An arginine stood on a strand of our target, a DUF4258 domain-containing protein from an unclassified Pannonibacter, and a 93-residue minibinder met it with a salt bridge, a hydrogen bond and an aromatic ring. Every structure and binding change I describe was predicted by computation, not observed.

Here was the target: MRPLPTVVDVSDHAVLRWLERVHGIDVAAIRAMIGGDVAAGAAYGASAVRLGQVRYHLTRRAEQIGAPGVVVVATVTVQVRDRRRPS

And here was the starting binder: QYEFDIEDVGWPEPIGDNVYLSAQQDEDEEEDRIVVRFYLEEYNPNAGSYYDMYGPRALGAFTYDPDDDDEELDESLRRLINEAIEEAEALLQ

Predicted complex (target, then binder):
């Protein structure tokens, strides 16, 4: 009996839990830090907030009557570059 | 051989009151290309952060092969920066 052809798809949630549970990364602290980093820009209406080389990209859900608008940090981009001369 | 260094191109002065042009270098999903994206941002000194008030890719982007001739890449980047400045000035109108 030969193995079935298989494609493995690992969900974002599984990766997040693995980092939290297996590597002990404090996900709650990171969530709070990101929220703090973007809070003023989100209230100001920014579509993205950049702090140093970290850029947080924001999307907005439509406001509902009687509820505050929701701003989602949809993704993060970071310029990570090791500048090397020929050496 | 030298890597292309976007910081060597230089950046203009503020384009408007507390408004800046910036660039961010990302990797293209294709492995051999680098993408440079331009942003128009407002600076908040109290938070030490920059706010994109015009959309994350409003000024455009370009891709390049890191193995390309550095002088040709510099010319292309300068042209794109000039186009981004013109578009930014139009947006601030």
């Amino acid at each position: 009996m030969r193995p079935l052809p298989t494609v493995v798809d690992v969900s974002d949630h599984a990766v997040l839990r693995w980092l939290e549970r297996v590597h002990g990364i404090d996900v709650a602290a990171i969530r709070a830090m990101i929220g703090g980093d973007v809070a003023a820009g989100a209230a100001y209406g920014a579509s993205a907030v950049r702090l140093g080389q970290v850029r947080y990209h924001l999307t907005r859900r439509a406001e509902q009557i009687g509820a505050p608008g929701v701003v989602v940090v949809a993704t993060v981009t970071v310029q990570v570059r090791d500048r090397r001369r020929p050496s | 051989q030298y890597e292309f260094d976007i910081e060597d191109v230089g950046w203009p002065e503020p384009i408007g009151d507390n408004v800046y042009l910036s660039a961010q270098q990302d990797e293209d999903e294709e492995e051999d290309r680098i993408v440079v994206r331009f942003y128009l941002e407002e600076y908040n000194p109290n938070a030490g952060s920059y706010y994109d008030m015009y959309g994350p890719r409003a000024l455009g982007a370009f891709t390049y092969d890191p193995d390309d001739d550095d002088e040709e890449l510099d010319e292309s980047l300068r042209r794109l920066i000039n186009e981004a400045i013109e578009e930014a000035e139009a947006l601030l109108q």

That arginine was the target's R55. Nearby, the binder's fourth strand paired with the target's backbone from S47 to R50. Each round altered the working design, meaning the best so far, and changes carried forward only where I say they were kept.

We began with I34->L/E41->W/Y50->G. On the binder's third strand, I34 had no steady partner and E41 formed salt bridges with target R50 and R55; on its fourth, Y50 paired with and lay against target R50. Scoring suggested far poorer binding. No reliable pose emerged, plausibly because both charge pairing and aromatic packing had been removed.

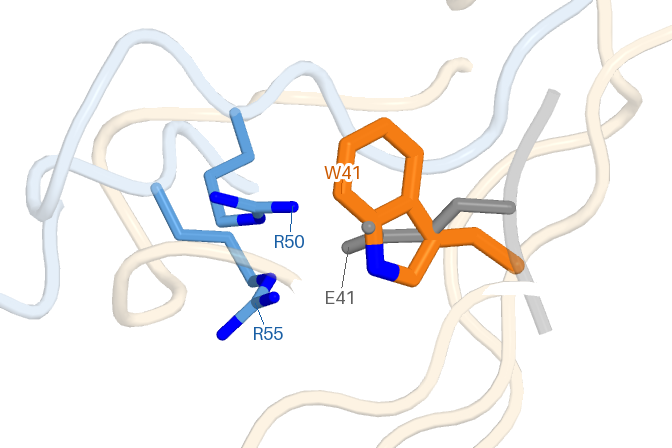
E41->W overlaid on the earlier pose near target R50 and R55, with the old side chain gray, the new orange and the target's residues blue. In every panel, a dashed line is a polar contact in that particular model; a bond that most other predictions lack is treated as absent in the text.

Round two tried F4->M/D52->I. The binder's loop residue F4 grazed target R83, while D52, on strand four, made backbone hydrogen bonds with target S47 and A48. My guess from the predictions was that binding weakened. The binder could not be placed confidently; perhaps a branched, oily side chain suited this strand position poorly.

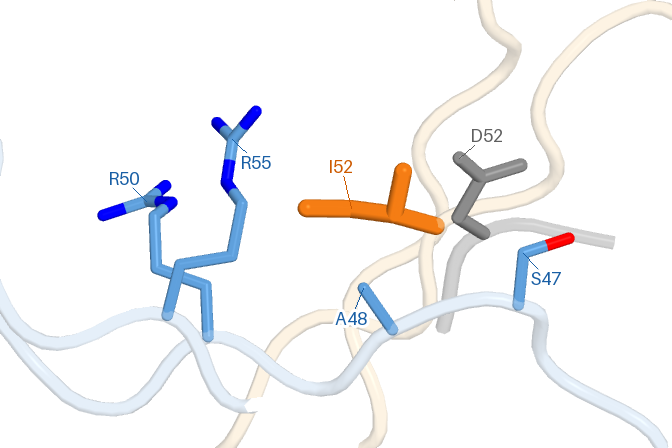
D52->I with target S47, A48, R50 and R55.

Next came F4->D/P56->A, at binder loop positions that brushed target R83 and S47, respectively. I flagged its predicted binding as probably indistinguishable from the working design's. The aspartate just reached target R85 and the alanine had no lasting partner, suggesting that neither original contact mattered much.

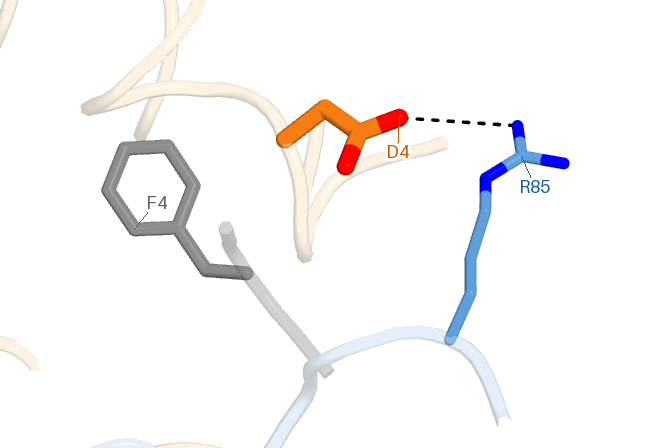
F4->D near target R85, with the old binder overlaid on the new pose.

Round four was E42->K/G48->L. Binder E42, on strand three, hydrogen-bonded to target Y44, and G48, on strand four, skimmed target L51. The binder bearing these changes was predicted to engage far less tightly. It had no dependable pose. A lysine may have been unwelcome near so many arginines, or leucine may have needed room that glycine had not.

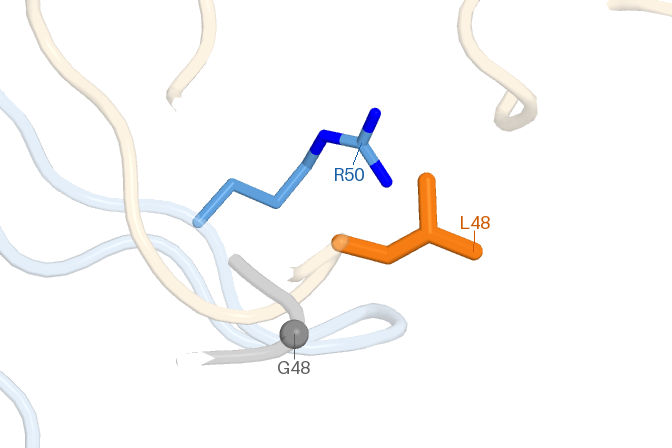
G48->L near target R50, overlaid on the earlier pose.

Round five made D70->E/L91->I in the binder's helix, where neither residue steadily touched the target. The sequence containing them was predicted to bind more tightly, and both were kept. E70 formed a salt bridge with target R85, while I91 still had no partner. Glutamate's extra carbon plausibly gave the same charge a better reach.

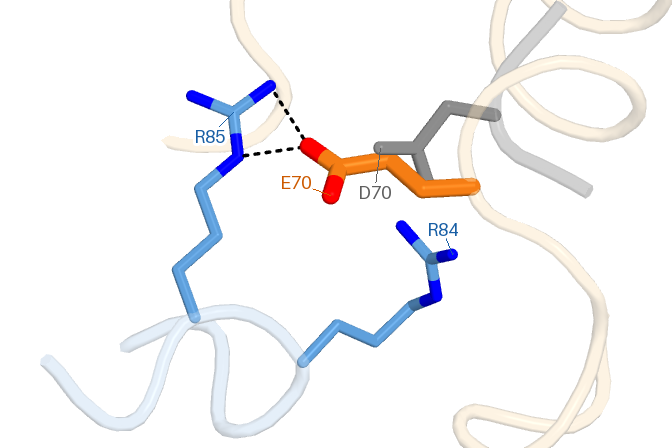
D70->E with target R84 and R85.

Then came E7->S/E41->Q. The binder's loop residue E7 lightly touched target Q79 and D82, and E41 bridged target R50 and R55. Carrying these, the binder was greatly impaired in predicted binding, with no convincing pose. Glutamine has roughly glutamate's shape without its charge, so I suspected the lost salt bridges, although the serine could have contributed.

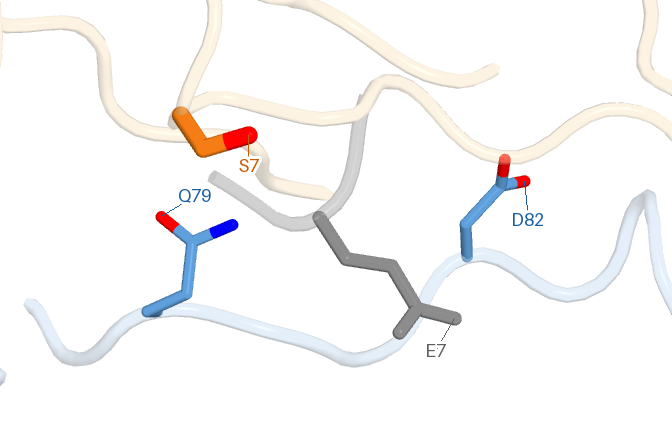
E7->S near target Q79 and D82, overlaid on the earlier pose.

Round seven tried V9->S/S49->A. The binder's loop residue V9 rested on target R50, and S49, on strand four, on target L51. Scoring suggested essentially unchanged binding. S9 found no steady partner, while A49 still lay against target L51, a contact that apparently needed no hydroxyl.

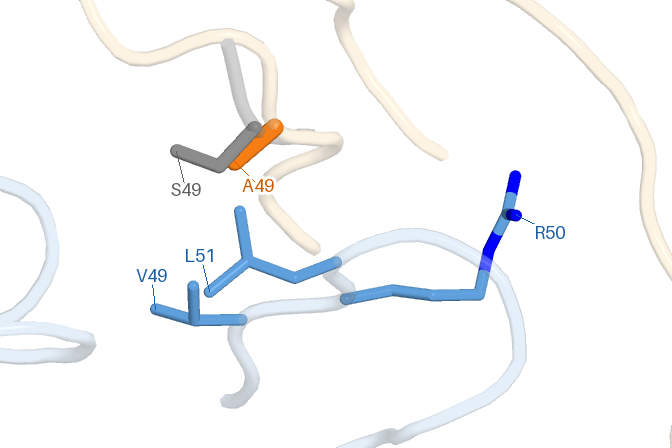
S49->A with target V49, R50 and L51.

Round eight was D5->E/Y39->E. By now the binder's loop residue D5 only grazed target R85, while Y39, on strand three, leaned on target R55. My guess from the modelling was much weaker binding. No trustworthy pose resulted. An acid facing an arginine sounds attractive, but it may have been a poor substitute for a broad ring.

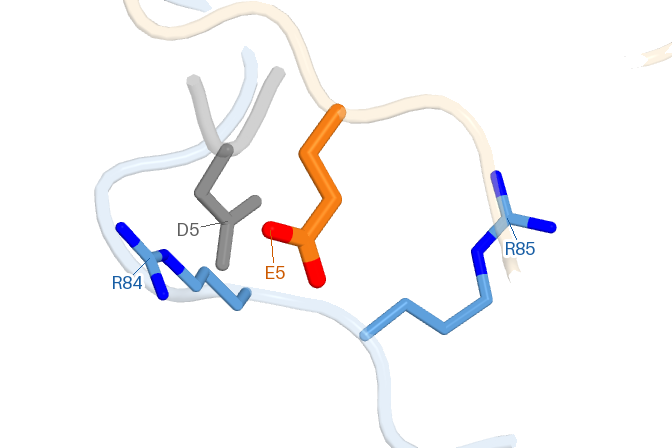
D5->E with target R84 and R85.

Round nine combined Y39->W/S49->Y/Y50->Q, at binder strand positions that lay against target R55, L51 and R50, respectively. I flagged it from the prediction as probably far looser than the working design. Without a reliable pose, I could only infer that two larger side chains crowded the interface, or that losing the ring at 50 was costly.

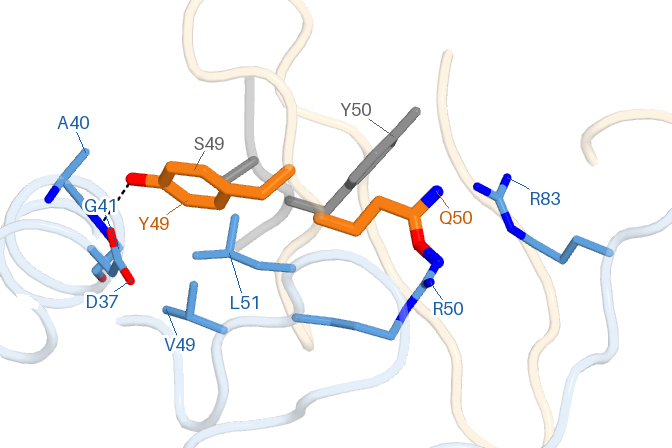
S49->Y/Y50->Q with target residues including V49, R50 and L51.

Round ten brought F4->I/I34->Y, in a binder loop and strand three, where neither residue then had a steady partner. The binder bearing them was predicted to engage more tightly, and both were kept. Y34 lay against target D82 and hydrogen-bonded to the backbone of target R83, while I4 merely brushed target R85. Binder E27 also gained contact with target V80. Tyrosine's length and polar tip probably helped it reach this charged loop.

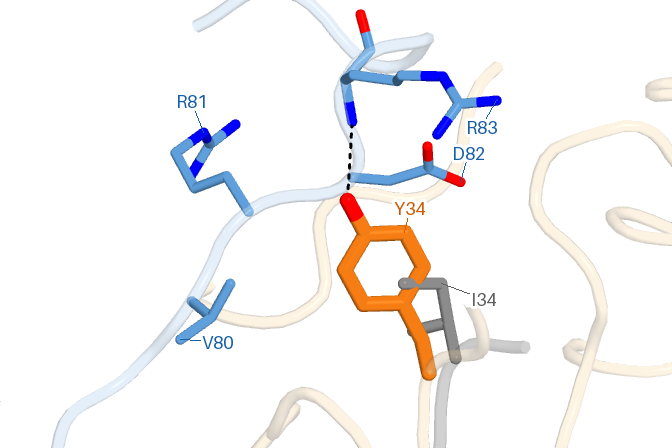
I34->Y with target V80, R81, D82 and R83.

Next was V9->S/A47->E/L59->I. The binder's loop residue A47 skimmed target L51; V9 by now had no lasting contact, nor did L59 on strand five. This sequence bound more tightly in the prediction, and all three changes were kept. S9 made backbone hydrogen bonds to target R50 and Q53 and a further bond to Q79. Binder E47 settled against target A40, binder D8 bonded to target Q53, and I59 remained uninvolved. The polar network was a likely contributor, but the same serine had made no steady contact in round seven, so its value seemed to depend on its surroundings.

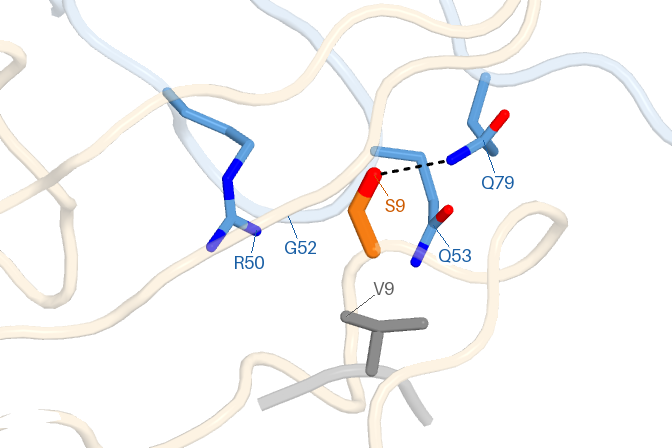
V9->S near target R50, Q53 and Q79, with the old binder overlaid on the new pose.

Round twelve tried D52->S/M53->L. Beyond its backbone bonds, binder D52 now had an additional hydrogen bond to target S47, and the adjoining loop residue M53 covered target G45 and A46. Carrying the pair, the binder was impaired in computed binding. Serine preserved the backbone pairing but lost the additional bond, while leucine touched target Y44 and A46. Either the missing bond or the altered packing could have been responsible.

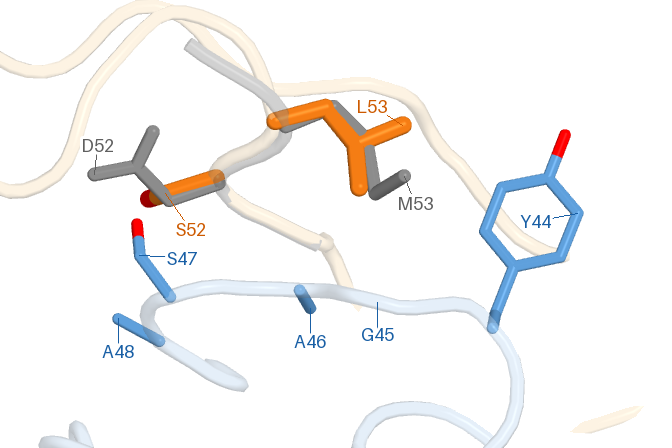
D52->S/M53->L with target Y44 through A48.

Round thirteen made E7->L/G10->N in the binder's early loop. E7 lay against target R81 and bonded to the backbone of target D82, despite their two acids being close; G10 grazed target Q53. Scoring suggested poorer binding. L7 touched target Q79, N10 had no steady partner, and binder I6, D8 and S9 each lost a hydrogen bond. Disturbing the loop apparently outweighed any relief from charge repulsion.

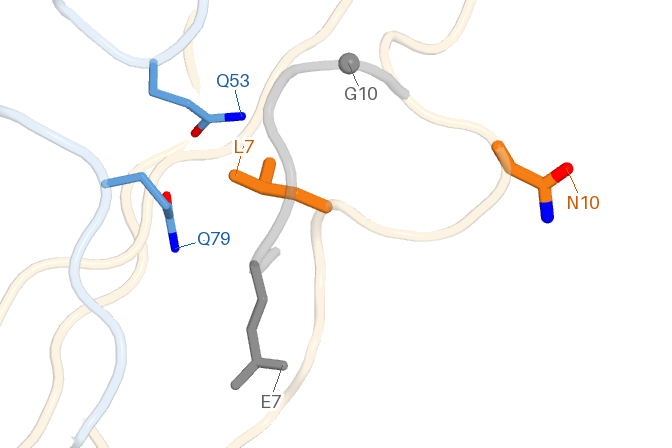
E7->L/G10->N near target Q53 and Q79, with the old binder overlaid on the new pose.

Then came Q24->E/E41->K. Binder Q24, on strand two, hydrogen-bonded to target R55 and the backbone of V78, while E41 still bridged target R50 and R55. My guess from the computation was that binding weakened greatly. No credible pose appeared. Lysine would have put positive charge against both arginines, and glutamate lacks glutamine's hydrogen-bond donor.

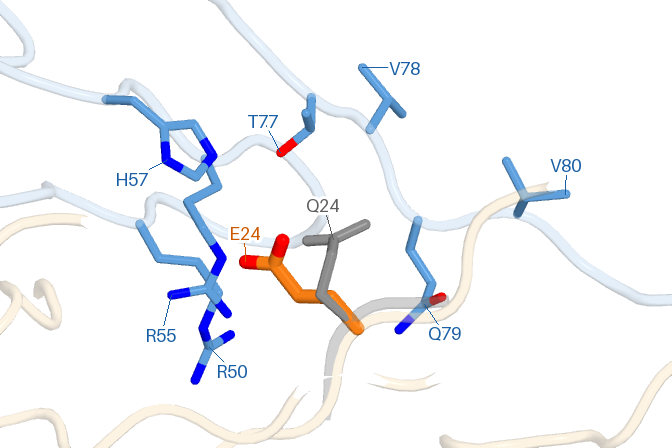
Q24->E near target R55, T77 and V78, overlaid on the earlier pose.

Round fifteen was Q24->N/D52->N/L77->I. Binder Q24 bonded to target R55 and V78, D52 paired with target S47 and A48, and the binder's helical L77 had no steady contact. I flagged the modelled binding as probably far looser. N24 bonded to target T77 instead, N52 retained the backbone pairing without the additional bond to target S47, and I77 stayed uninvolved. Binder I6 and E7 also lost contacts. Shorter reach at 24 and lost charge at 52 were both plausible causes.

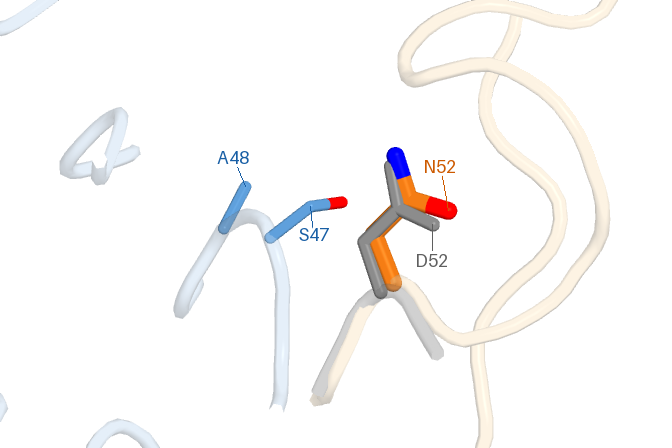
D52->N with target S47 and A48.

Round sixteen tried A23->V/E41->I. The backbone of binder A23, on strand two, bonded to target Q79, and E41 paired with target R50 and R55. The binder bearing these was expected to engage far less tightly, and could not be reliably placed. Like tryptophan, glutamine and lysine before it, isoleucine removed the negative charge at 41, which seemed the common thread.

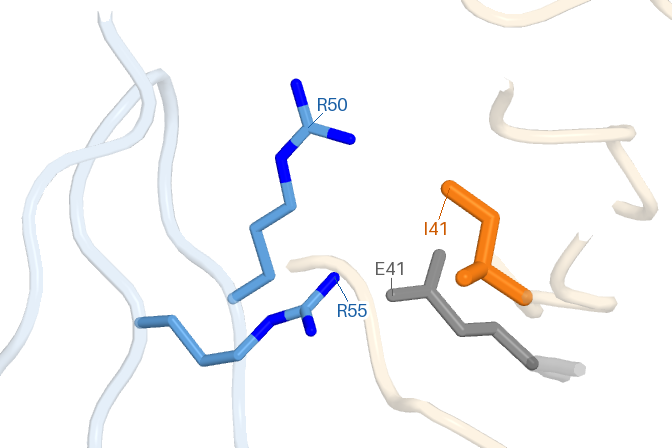
E41->I with target R50 and R55.

Next came Y34->R/Y64->K. Binder Y34 now rested on target V80 and D82, and Y64, on strand five, brushed target D82 and R85. The sequence containing them was predicted to bind more loosely. R34 bonded to the backbone of target R81, and K64 formed a salt bridge with target D82, but binder D8 and S9 lost hydrogen bonds. The new charge pair seemingly could not repay those losses and the missing ring.

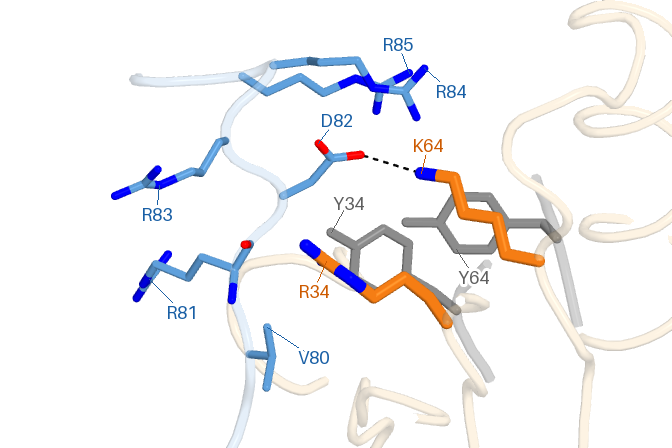
Y34->R/Y64->K with target V80 through R85.

Round eighteen combined Y39->D/Y51->H/D52->H. Binder Y39 leaned on target R55; on strand four, Y51 nestled among target A40, G41, Y44, A46 and V49, and D52 paired with target S47 and A48. Carrying these, the binder was severely impaired in predicted binding and had no dependable pose. Histidine may have underfilled the pocket, though I could not separate that from the other two changes.

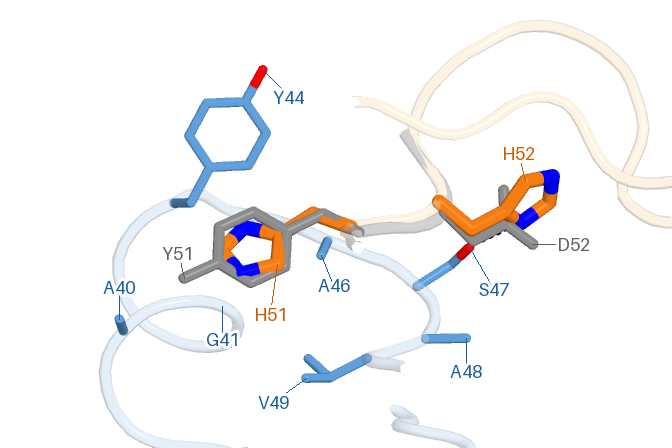
Y51->H/D52->H with target residues including A40, Y44, S47 and V49.

Round nineteen was Q24->R/P66->Y. Binder Q24 bonded to target R55 and V78, and the binder's loop residue P66 lay against target D82 and R84. Scoring suggested far poorer binding. The pose shifted, R24 sat against target R55 and Q79, Y66 had no lasting contact, and binder I6 and S9 lost backbone bonds. Repulsion between the arginines was a likely cost, as was losing proline's packing.

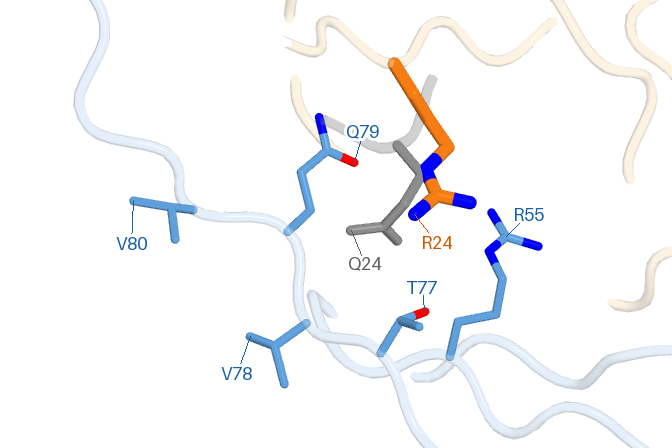
Q24->R with target R55 and T77 through V80.

The best design was therefore the one from round eleven, carrying F4->I/V9->S/I34->Y/A47->E/L59->I/D70->E/L91->I. It was predicted to bind far better than the start, with a confidently modelled interface.

Here was its sequence: QYEIDIEDSGWPEPIGDNVYLSAQQDEDEEEDRYVVRFYLEEYNPNEGSYYDMYGPRAIGAFTYDPDDDEEELDESLRRLINEAIEEAEAILQ

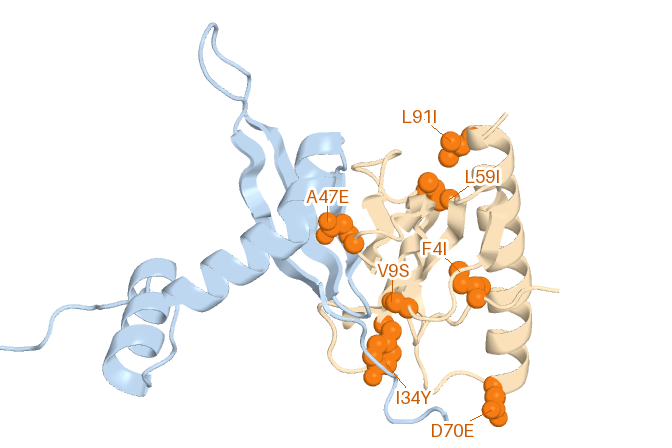
The whole final complex, with the target pale blue, the binder pale orange and side chains that differ from the start as orange spheres.

So what did this target want? The predictions favored glutamate at binder position 41, pairing with target R50 and R55, supported by tyrosine at 39 and glutamine at 24. They favored a paired binder strand with Y50 against target R50, Y51 in the pocket between the target's helix and strand, and D52 beside target S47. Around that core, they favored a polar binder loop including S9, tyrosine at 34 and proline at 66 against the target's terminal loop, and acids such as binder D32 and D67 facing target R84.

They disfavored removing the charge at binder position 41 or 52, replacing the interface tyrosines or Q24, and bringing positive charge toward the target's arginines. Because changes always came in groups, each of these preferences remained an inference.